User: What is the target, and where does the binder sit?

Model: It is an animal palmitoyl-protein hydrolase, an enzyme that removes fatty acyl groups from proteins. The site runs through its central β-sheet and takes in the neighboring helices and loops.

User: These are the sequences.

Target: MAAIRPPHVKVICPTAPTMPVTLNAGFRMPSWFDLRSLDADGPEDEEGIKNACNIVHKMIDEEVKEGIASERIVIGGFSQGGALALYSALRCNKTLGGVMALSCWLPMHRQFPGAAVGNKDIPFVQCHGDCDPVVPYKWGQATATLMKQFLSKAEFRTYRGMAHGSSDEEMRDLKKFLEANLPPQ

Starting minibinder: VDFREVFLDVVEFHRALIAGSDDDDDDDADGRILFFSNLSKKDVDDVDEDSFLSFYRFLRLLLLR

How do they fit together?

Model: Binder residues 31–36 form a strand that pairs with target strands on both sides, while the binder's first and third helices lie against the surrounding surface. Every structure and binding outcome here is computed rather than measured. All substitutions are in the binder, and each mutant is compared with the parent, the best design so far.

User: Does the mutant with Phe36→His, Ser37→Trp and Phe55→His hold the target more tightly?

Model: Seemingly not; its predicted grip loosens greatly. His36 gains a hydrogen bond to the backbone of target Gly76 but loses target Met59 and Leu84, suggesting that a polar ring suits this greasy pocket poorly. Trp37 reaches target Phe78, while His55 loses its faint contact there.

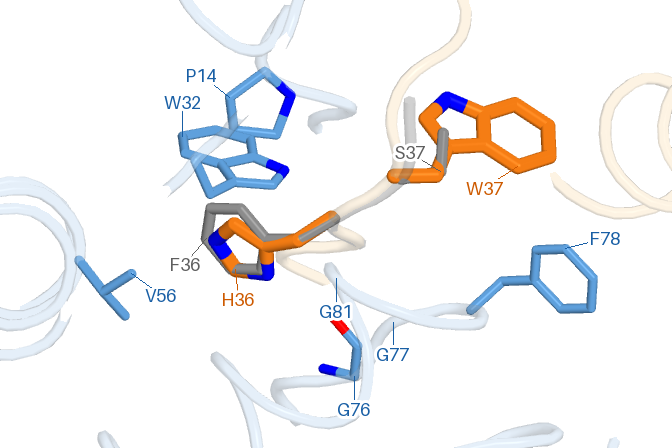
Phe36→His and Ser37→Trp near target Trp32, Val56 and Phe78, with old side chains gray, new ones orange and target residues blue. These views use one predicted model apiece and draw its polar contacts as dashes; the discussion ignores those that don't recur across predictions.

User: Is Ala16→Ile with Phe36→His and Leu61→Phe an improvement or a regression?

Model: A large predicted regression, and the pose shifts. His36 again loses target Met59 and Leu84. Ile16 gives up a backbone hydrogen bond with target Ile4, and Phe61 keeps target Leu23 but leaves Asn24, Met29 and Leu35. Any of these could contribute.

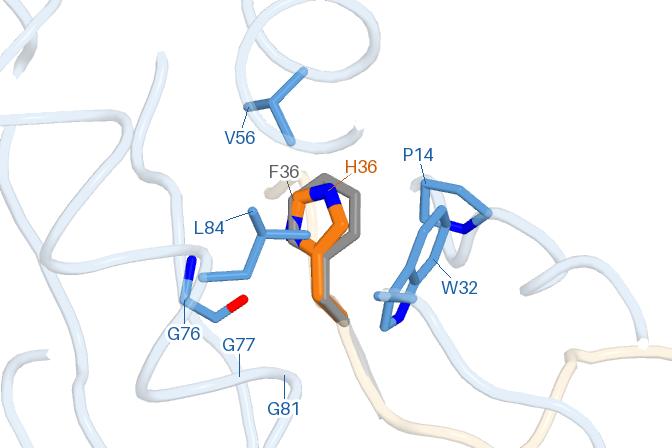
Phe36→His among target Pro14, Trp32, Val56 and Leu84.

User: Should Asp26→Tyr, Asp30→Glu, Ile33→Phe and Arg57→Gln enhance or reduce affinity?

Model: They are expected to reduce it. Phe33 leaves target Val9 and extends toward Ile75 and Met100. Tyr26 and Gln57 add hydrogen bonds to target Val11 and Asn24, respectively, and Glu30 keeps the salt bridge with target Arg72. The contacts don't clearly explain the decline.

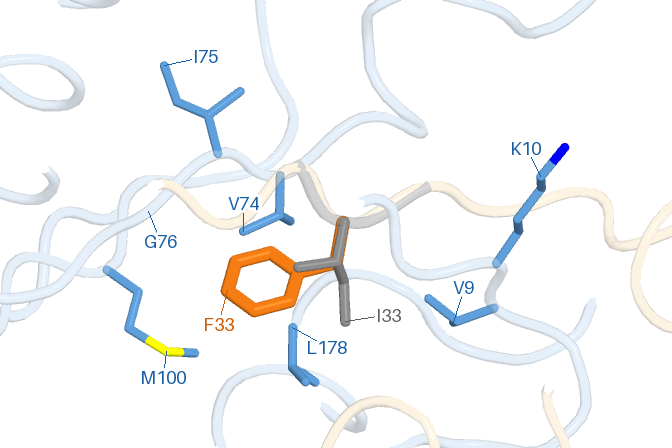
Ile33→Phe beside target Val9, Ile75, Met100 and Leu178.

User: What's the binding verdict on Arg32→Phe, Ser37→Ala, Leu39→Phe and Leu59→Val?

Model: Unfavorable: much weaker predicted binding. Phe32 cannot keep arginine's salt bridge with target Glu63, and leaving that carboxylate beside a nonpolar ring may be costly. Val59 moves from target His164 to Val134, while positions 37 and 39 keep their contacts.

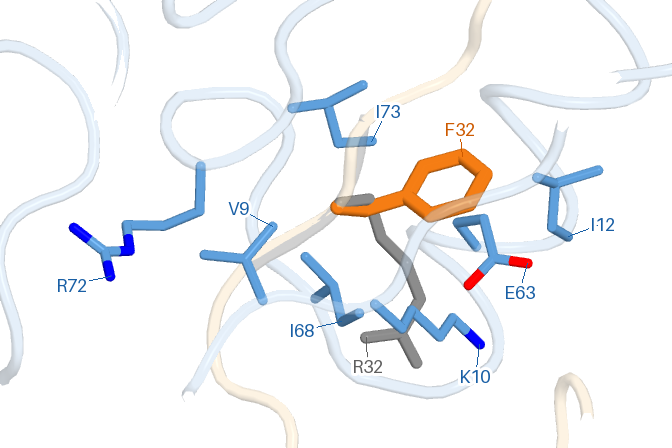
Arg32→Phe near target Lys10, Glu63 and Ile73.

User: How do Asn38→Val, Leu39→Ala, Arg57→Gly and Leu62→Ile compare with the parent?

Model: This mutant probably falls far short. Val38 cannot make asparagine's hydrogen bond to target Gln80, and Ile62 trades target Leu35 and Val134 for Leu38. Positions 39 and 57 had only glancing contacts to lose, though glycine may destabilize the helix.

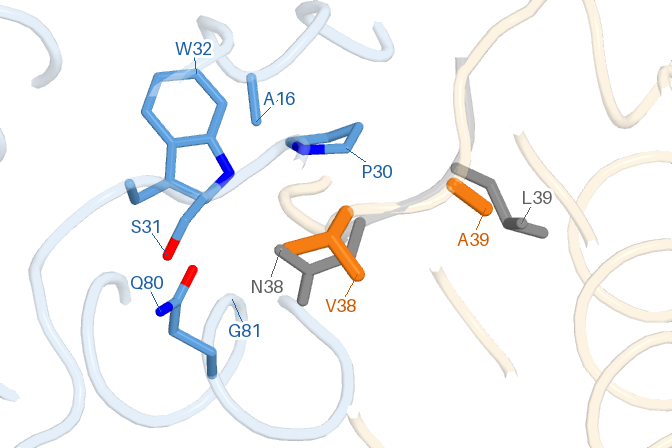
Asn38→Val and Leu39→Ala near target Pro30, Trp32 and Gln80.

User: Do Ala19→Leu, Arg32→Asp, Phe35→Leu and Phe36→Ala tighten the hold?

Model: Seemingly not; predicted binding is far weaker, and no reliable pose emerges. In the parent, Phe35 lies against target Phe78 and Leu102, and Phe36 fills its pocket. Shrinking both plausibly leaves cavities, while Asp32 would bring negative charge toward target Glu63.

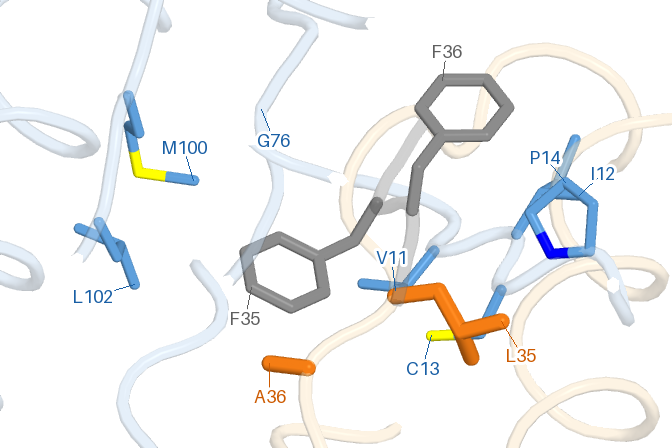
Phe36→Ala and Phe35→Leu laid onto the parent's pose, near target Pro14, Met100 and Leu102.

User: Are Phe13→Leu, Asp26→Glu and Arg57→Leu a step forward or back?

Model: Neither; the mutant is predicted to be on par, so the parent stays. Leu13 keeps target Met171 but loses Ile4, Leu102, Ser166 and Leu174, so the ring's wider reach seems dispensable. Glu26 still meets target Lys10, and Leu57 settles against target Met29.

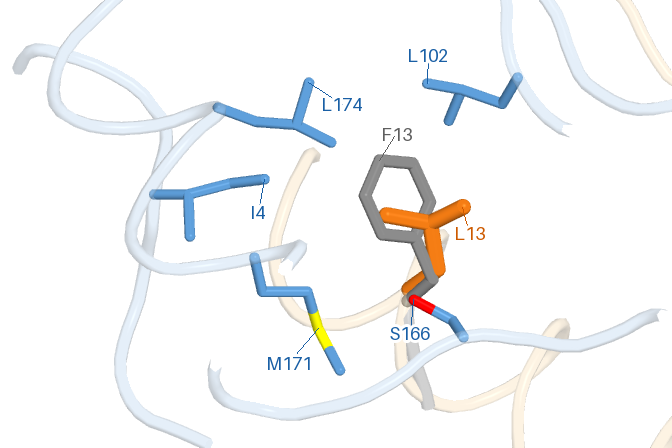
Phe13→Leu with target Ile4, Leu102, Met171 and Leu174.

User: Are Phe13→Leu, Ser21→Gln and Gly31→Ala expected to raise or lower affinity?

Model: They are expected to raise it, and this mutant becomes the parent. Gln21 reaches past target Arg5 to hydrogen-bond with the backbone of Val11. Ala31 preserves the strand pairing and adds a methyl group against target Val9, Arg72 and Leu182. Leu13 behaves as before, so the gain probably comes from one or both of the others.

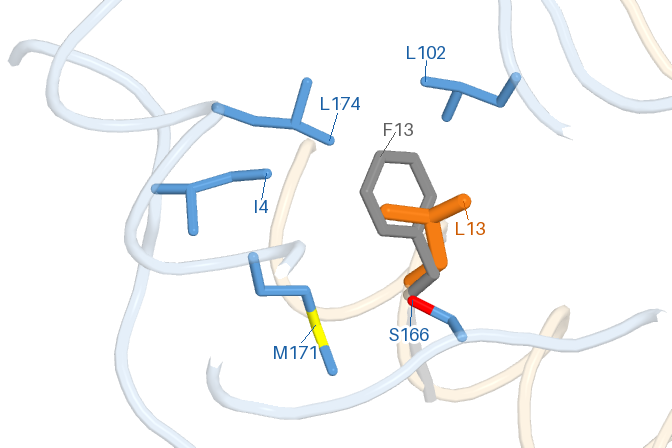
Phe13→Leu near target Leu102, Ser166 and Met171.

User: What's the verdict on Ala16→Met, Arg32→Gln, Leu39→Tyr and Ser54→Trp?

Model: Unfavorable, with far weaker binding predicted. Gln32 replaces the salt bridge to target Glu63 with a hydrogen bond and loses target Lys10, Ile68 and Ile73. Met16 gains target Met171, Trp54 gains target Met29, and Tyr39 stays peripheral. Binder Phe58 also leaves target Gln80, so the cause is uncertain.

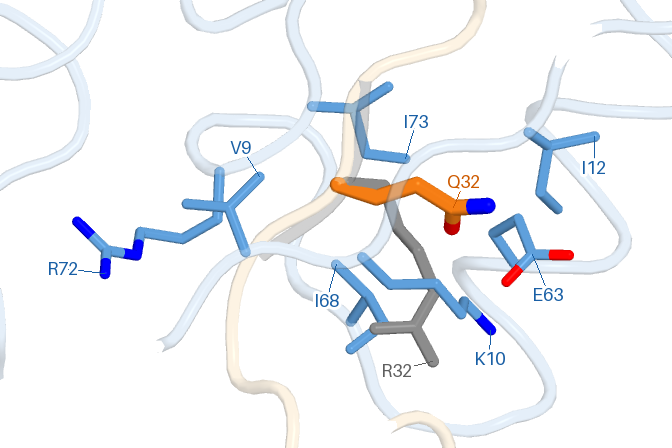
Arg32→Gln beside target Ile12, Glu63 and Ile68.

User: How do Val6→Ala, Leu63→Trp and Leu64→Phe affect the binder?

Model: It probably matches the parent, which stays. Ala6 only grazes target His164, Trp63 rests on target Pro133 and Val134 as leucine did, and Phe64 loses target Leu38. These positions seem fairly tolerant.

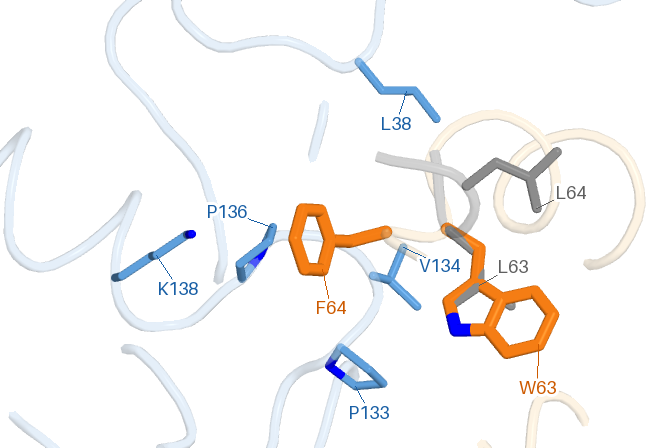
Leu63→Trp and Leu64→Phe near target Leu38, Pro133 and Val134.

User: Does the mutant with Ala29→Trp, Arg57→Tyr and Leu59→Ser grip more tightly?

Model: Seemingly not; the modelled grip loosens. Trp29 adds target His8 but may crowd its loop, since binder Asp26 leaves target Lys10. Ser59 loses target His164, and Tyr57, like arginine, only brushes target Met29.

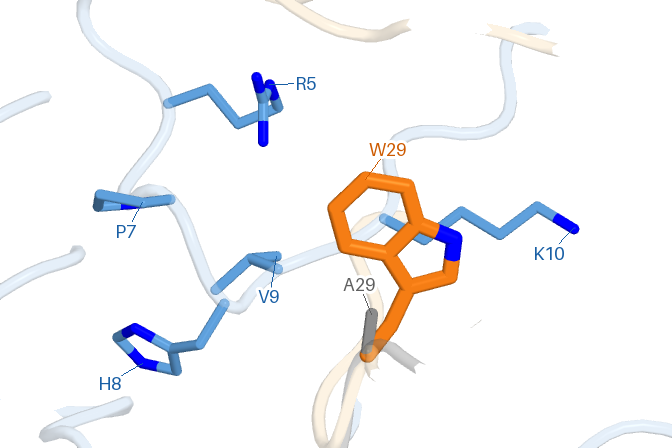
Ala29→Trp beside target His8, Val9 and Lys10.

User: Is Val1→Tyr with Leu61→Tyr and Arg65→Met an improvement or a regression?

Model: A large regression in predicted binding. Tyr61 leaves target Met29 and Leu35 for Leu23 and Ala25, and Met65 trades target Trp139 for Leu23. Tyr1 stays on target Pro133. Binder residues 59, 62 and 64 also lose contacts, so the ring at 61 may unseat this helix.

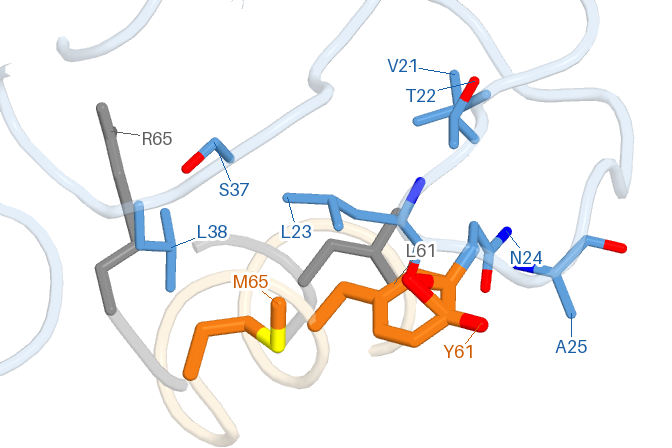
Leu61→Tyr and Arg65→Met near target Leu23, Asn24 and Leu38.

User: Should Asp30→Glu, Arg32→Ser, Phe36→Tyr and Leu61→Ile enhance or reduce affinity?

Model: Neither is expected, so the parent stays. Tyr36 preserves phenylalanine's pocket contacts, and Ile61 keeps leucine's. Glu30 loses the salt bridge to target Arg72, and Ser32 holds target Glu63 by a hydrogen bond instead. Neither bridge seems essential, so losing the one at 32 may not explain the Gln32 mutant either.

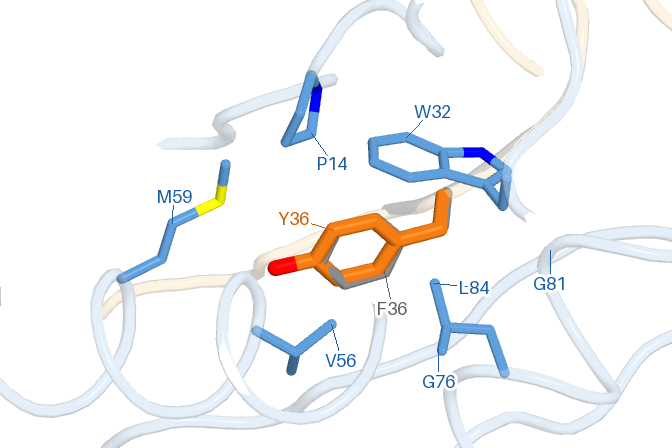
Phe36→Tyr among target Trp32, Val56, Met59 and Leu84.

User: What's the binding verdict on Val6→Gln, Arg32→Gln, Ile33→Trp and Phe35→Glu?

Model: Unfavorable: predicted binding is much weaker, with no trustworthy placement of the binder. Glu35 would bury a charge near target Phe78 and Leu102, and Trp33 may be too bulky for isoleucine's space between target Val9, Val11 and Leu178. Both explanations are tentative.

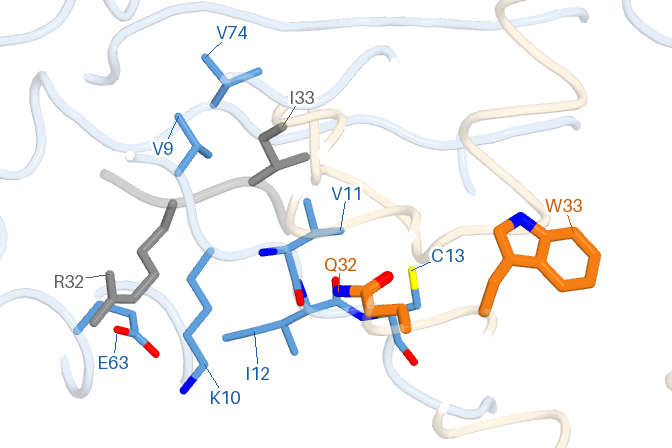
Arg32→Gln and Ile33→Trp laid onto the parent's pose, near target Val9, Val11 and Glu63.

User: How do Val6→Thr, Glu12→Arg, Phe58→His and Leu61→Ala measure up?

Model: This mutant probably outperforms the parent, and replaces it. Thr6 adds target Phe78 and a hydrogen bond to the backbone of His164. Arg12 forms a salt bridge with target Asp168, which glutamate would tend to repel. His58 keeps target Met29 and Gln80 but loses Ser31 and Leu35. Ala61 leaves leucine's partners for target Leu23, while binder Leu62 gains target Trp105. No substitution can be credited alone.

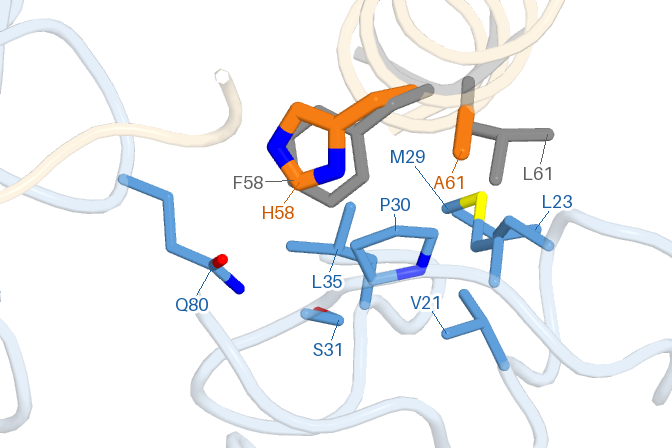
Phe58→His and Leu61→Ala near target Leu23, Met29 and Gln80.

User: Do Ala19→Trp, Arg32→Ile, Asn38→His and Ala61→Tyr strengthen the grip?

Model: Seemingly not; it is predicted to loosen greatly. Ile32 leaves target Glu63 without its polar partner, and Tyr61 finds no lasting contact. His38 swaps the hydrogen bond to target Gln80 for one to the backbone of Pro30. Trp19 adds target Met1, apparently without compensating.

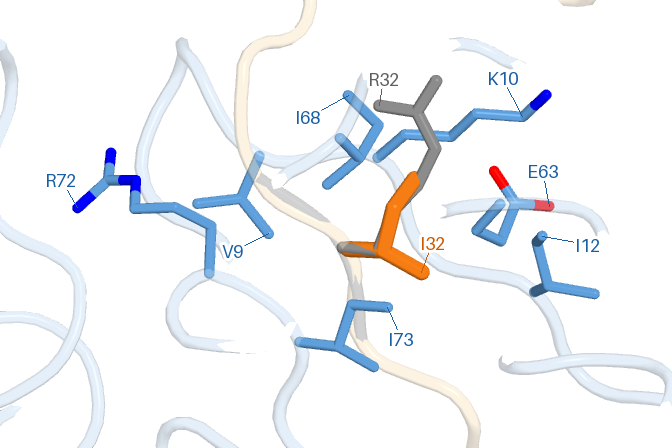
Arg32→Ile near target Lys10, Glu63 and Ile73.

User: Are Leu17→Met, Gly20→Glu and His58→Trp an improvement or a regression?

Model: A large predicted regression. Met17 adds target Met100, Trp58 adds target Ser79, and Glu20 keeps its backbone hydrogen bond to target Arg5. However, binder Thr6, Leu62 and Leu64 lose the contacts they gained with target Phe78, Trp105 and Leu23, perhaps because the larger ring nudges the helices.

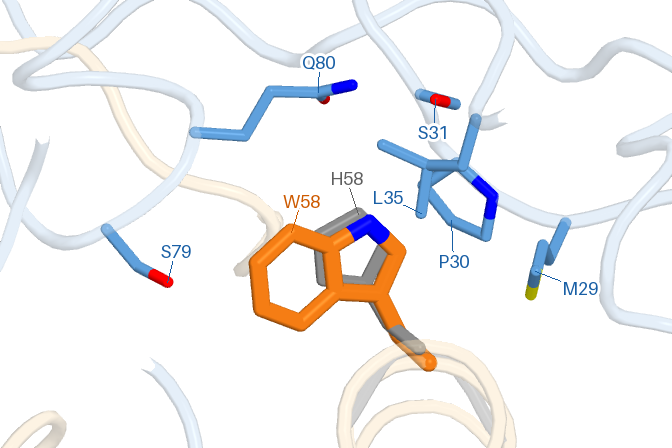
His58→Trp beside target Met29, Ser79 and Gln80.

User: Which design is best overall?

Model: The one carrying Val6→Thr, Glu12→Arg, Phe13→Leu, Ser21→Gln, Gly31→Ala, Phe58→His and Leu61→Ala. It is predicted to bind far better than the start, with a confidently modelled interface.

Final minibinder: VDFRETFLDVVRLHRALIAGQDDDDDDDADARILFFSNLSKKDVDDVDEDSFLSFYRHLRALLLR

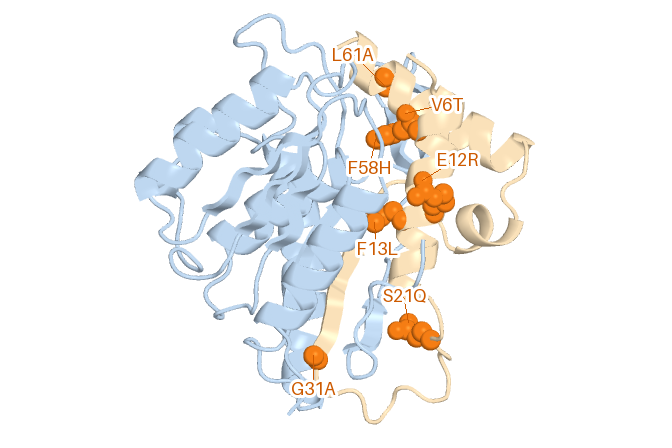
The final complex, with the target pale blue, the binder pale orange and side chains that differ from the start as orange spheres.

User: What does this target want from a binder?

Model: Because substitutions came in groups, advice on single positions is inference. The predictions favor a paired central strand with alanine at 31, aliphatic residues at 33 and 34, phenylalanine at 35, and phenylalanine or tyrosine at 36. Position 32 does best with arginine or serine facing target Glu63.

Around that strand, they favor polar side chains with specific partners: Thr6 at target His164, Arg12 at target Asp168, Gln21 at target Val11 and Asn38 at target Gln80. Leucine suffices at 13, and the last helix does well with histidine at 58, alanine at 61 and leucine at 62.

They disfavor shrinking the rings at 35 and 36, charge at 35, histidine at 36, nonpolar or acidic residues at 32, aromatics at 33 or 61, and tryptophan at 58. Extra bulk often adds contacts here without improving predicted binding.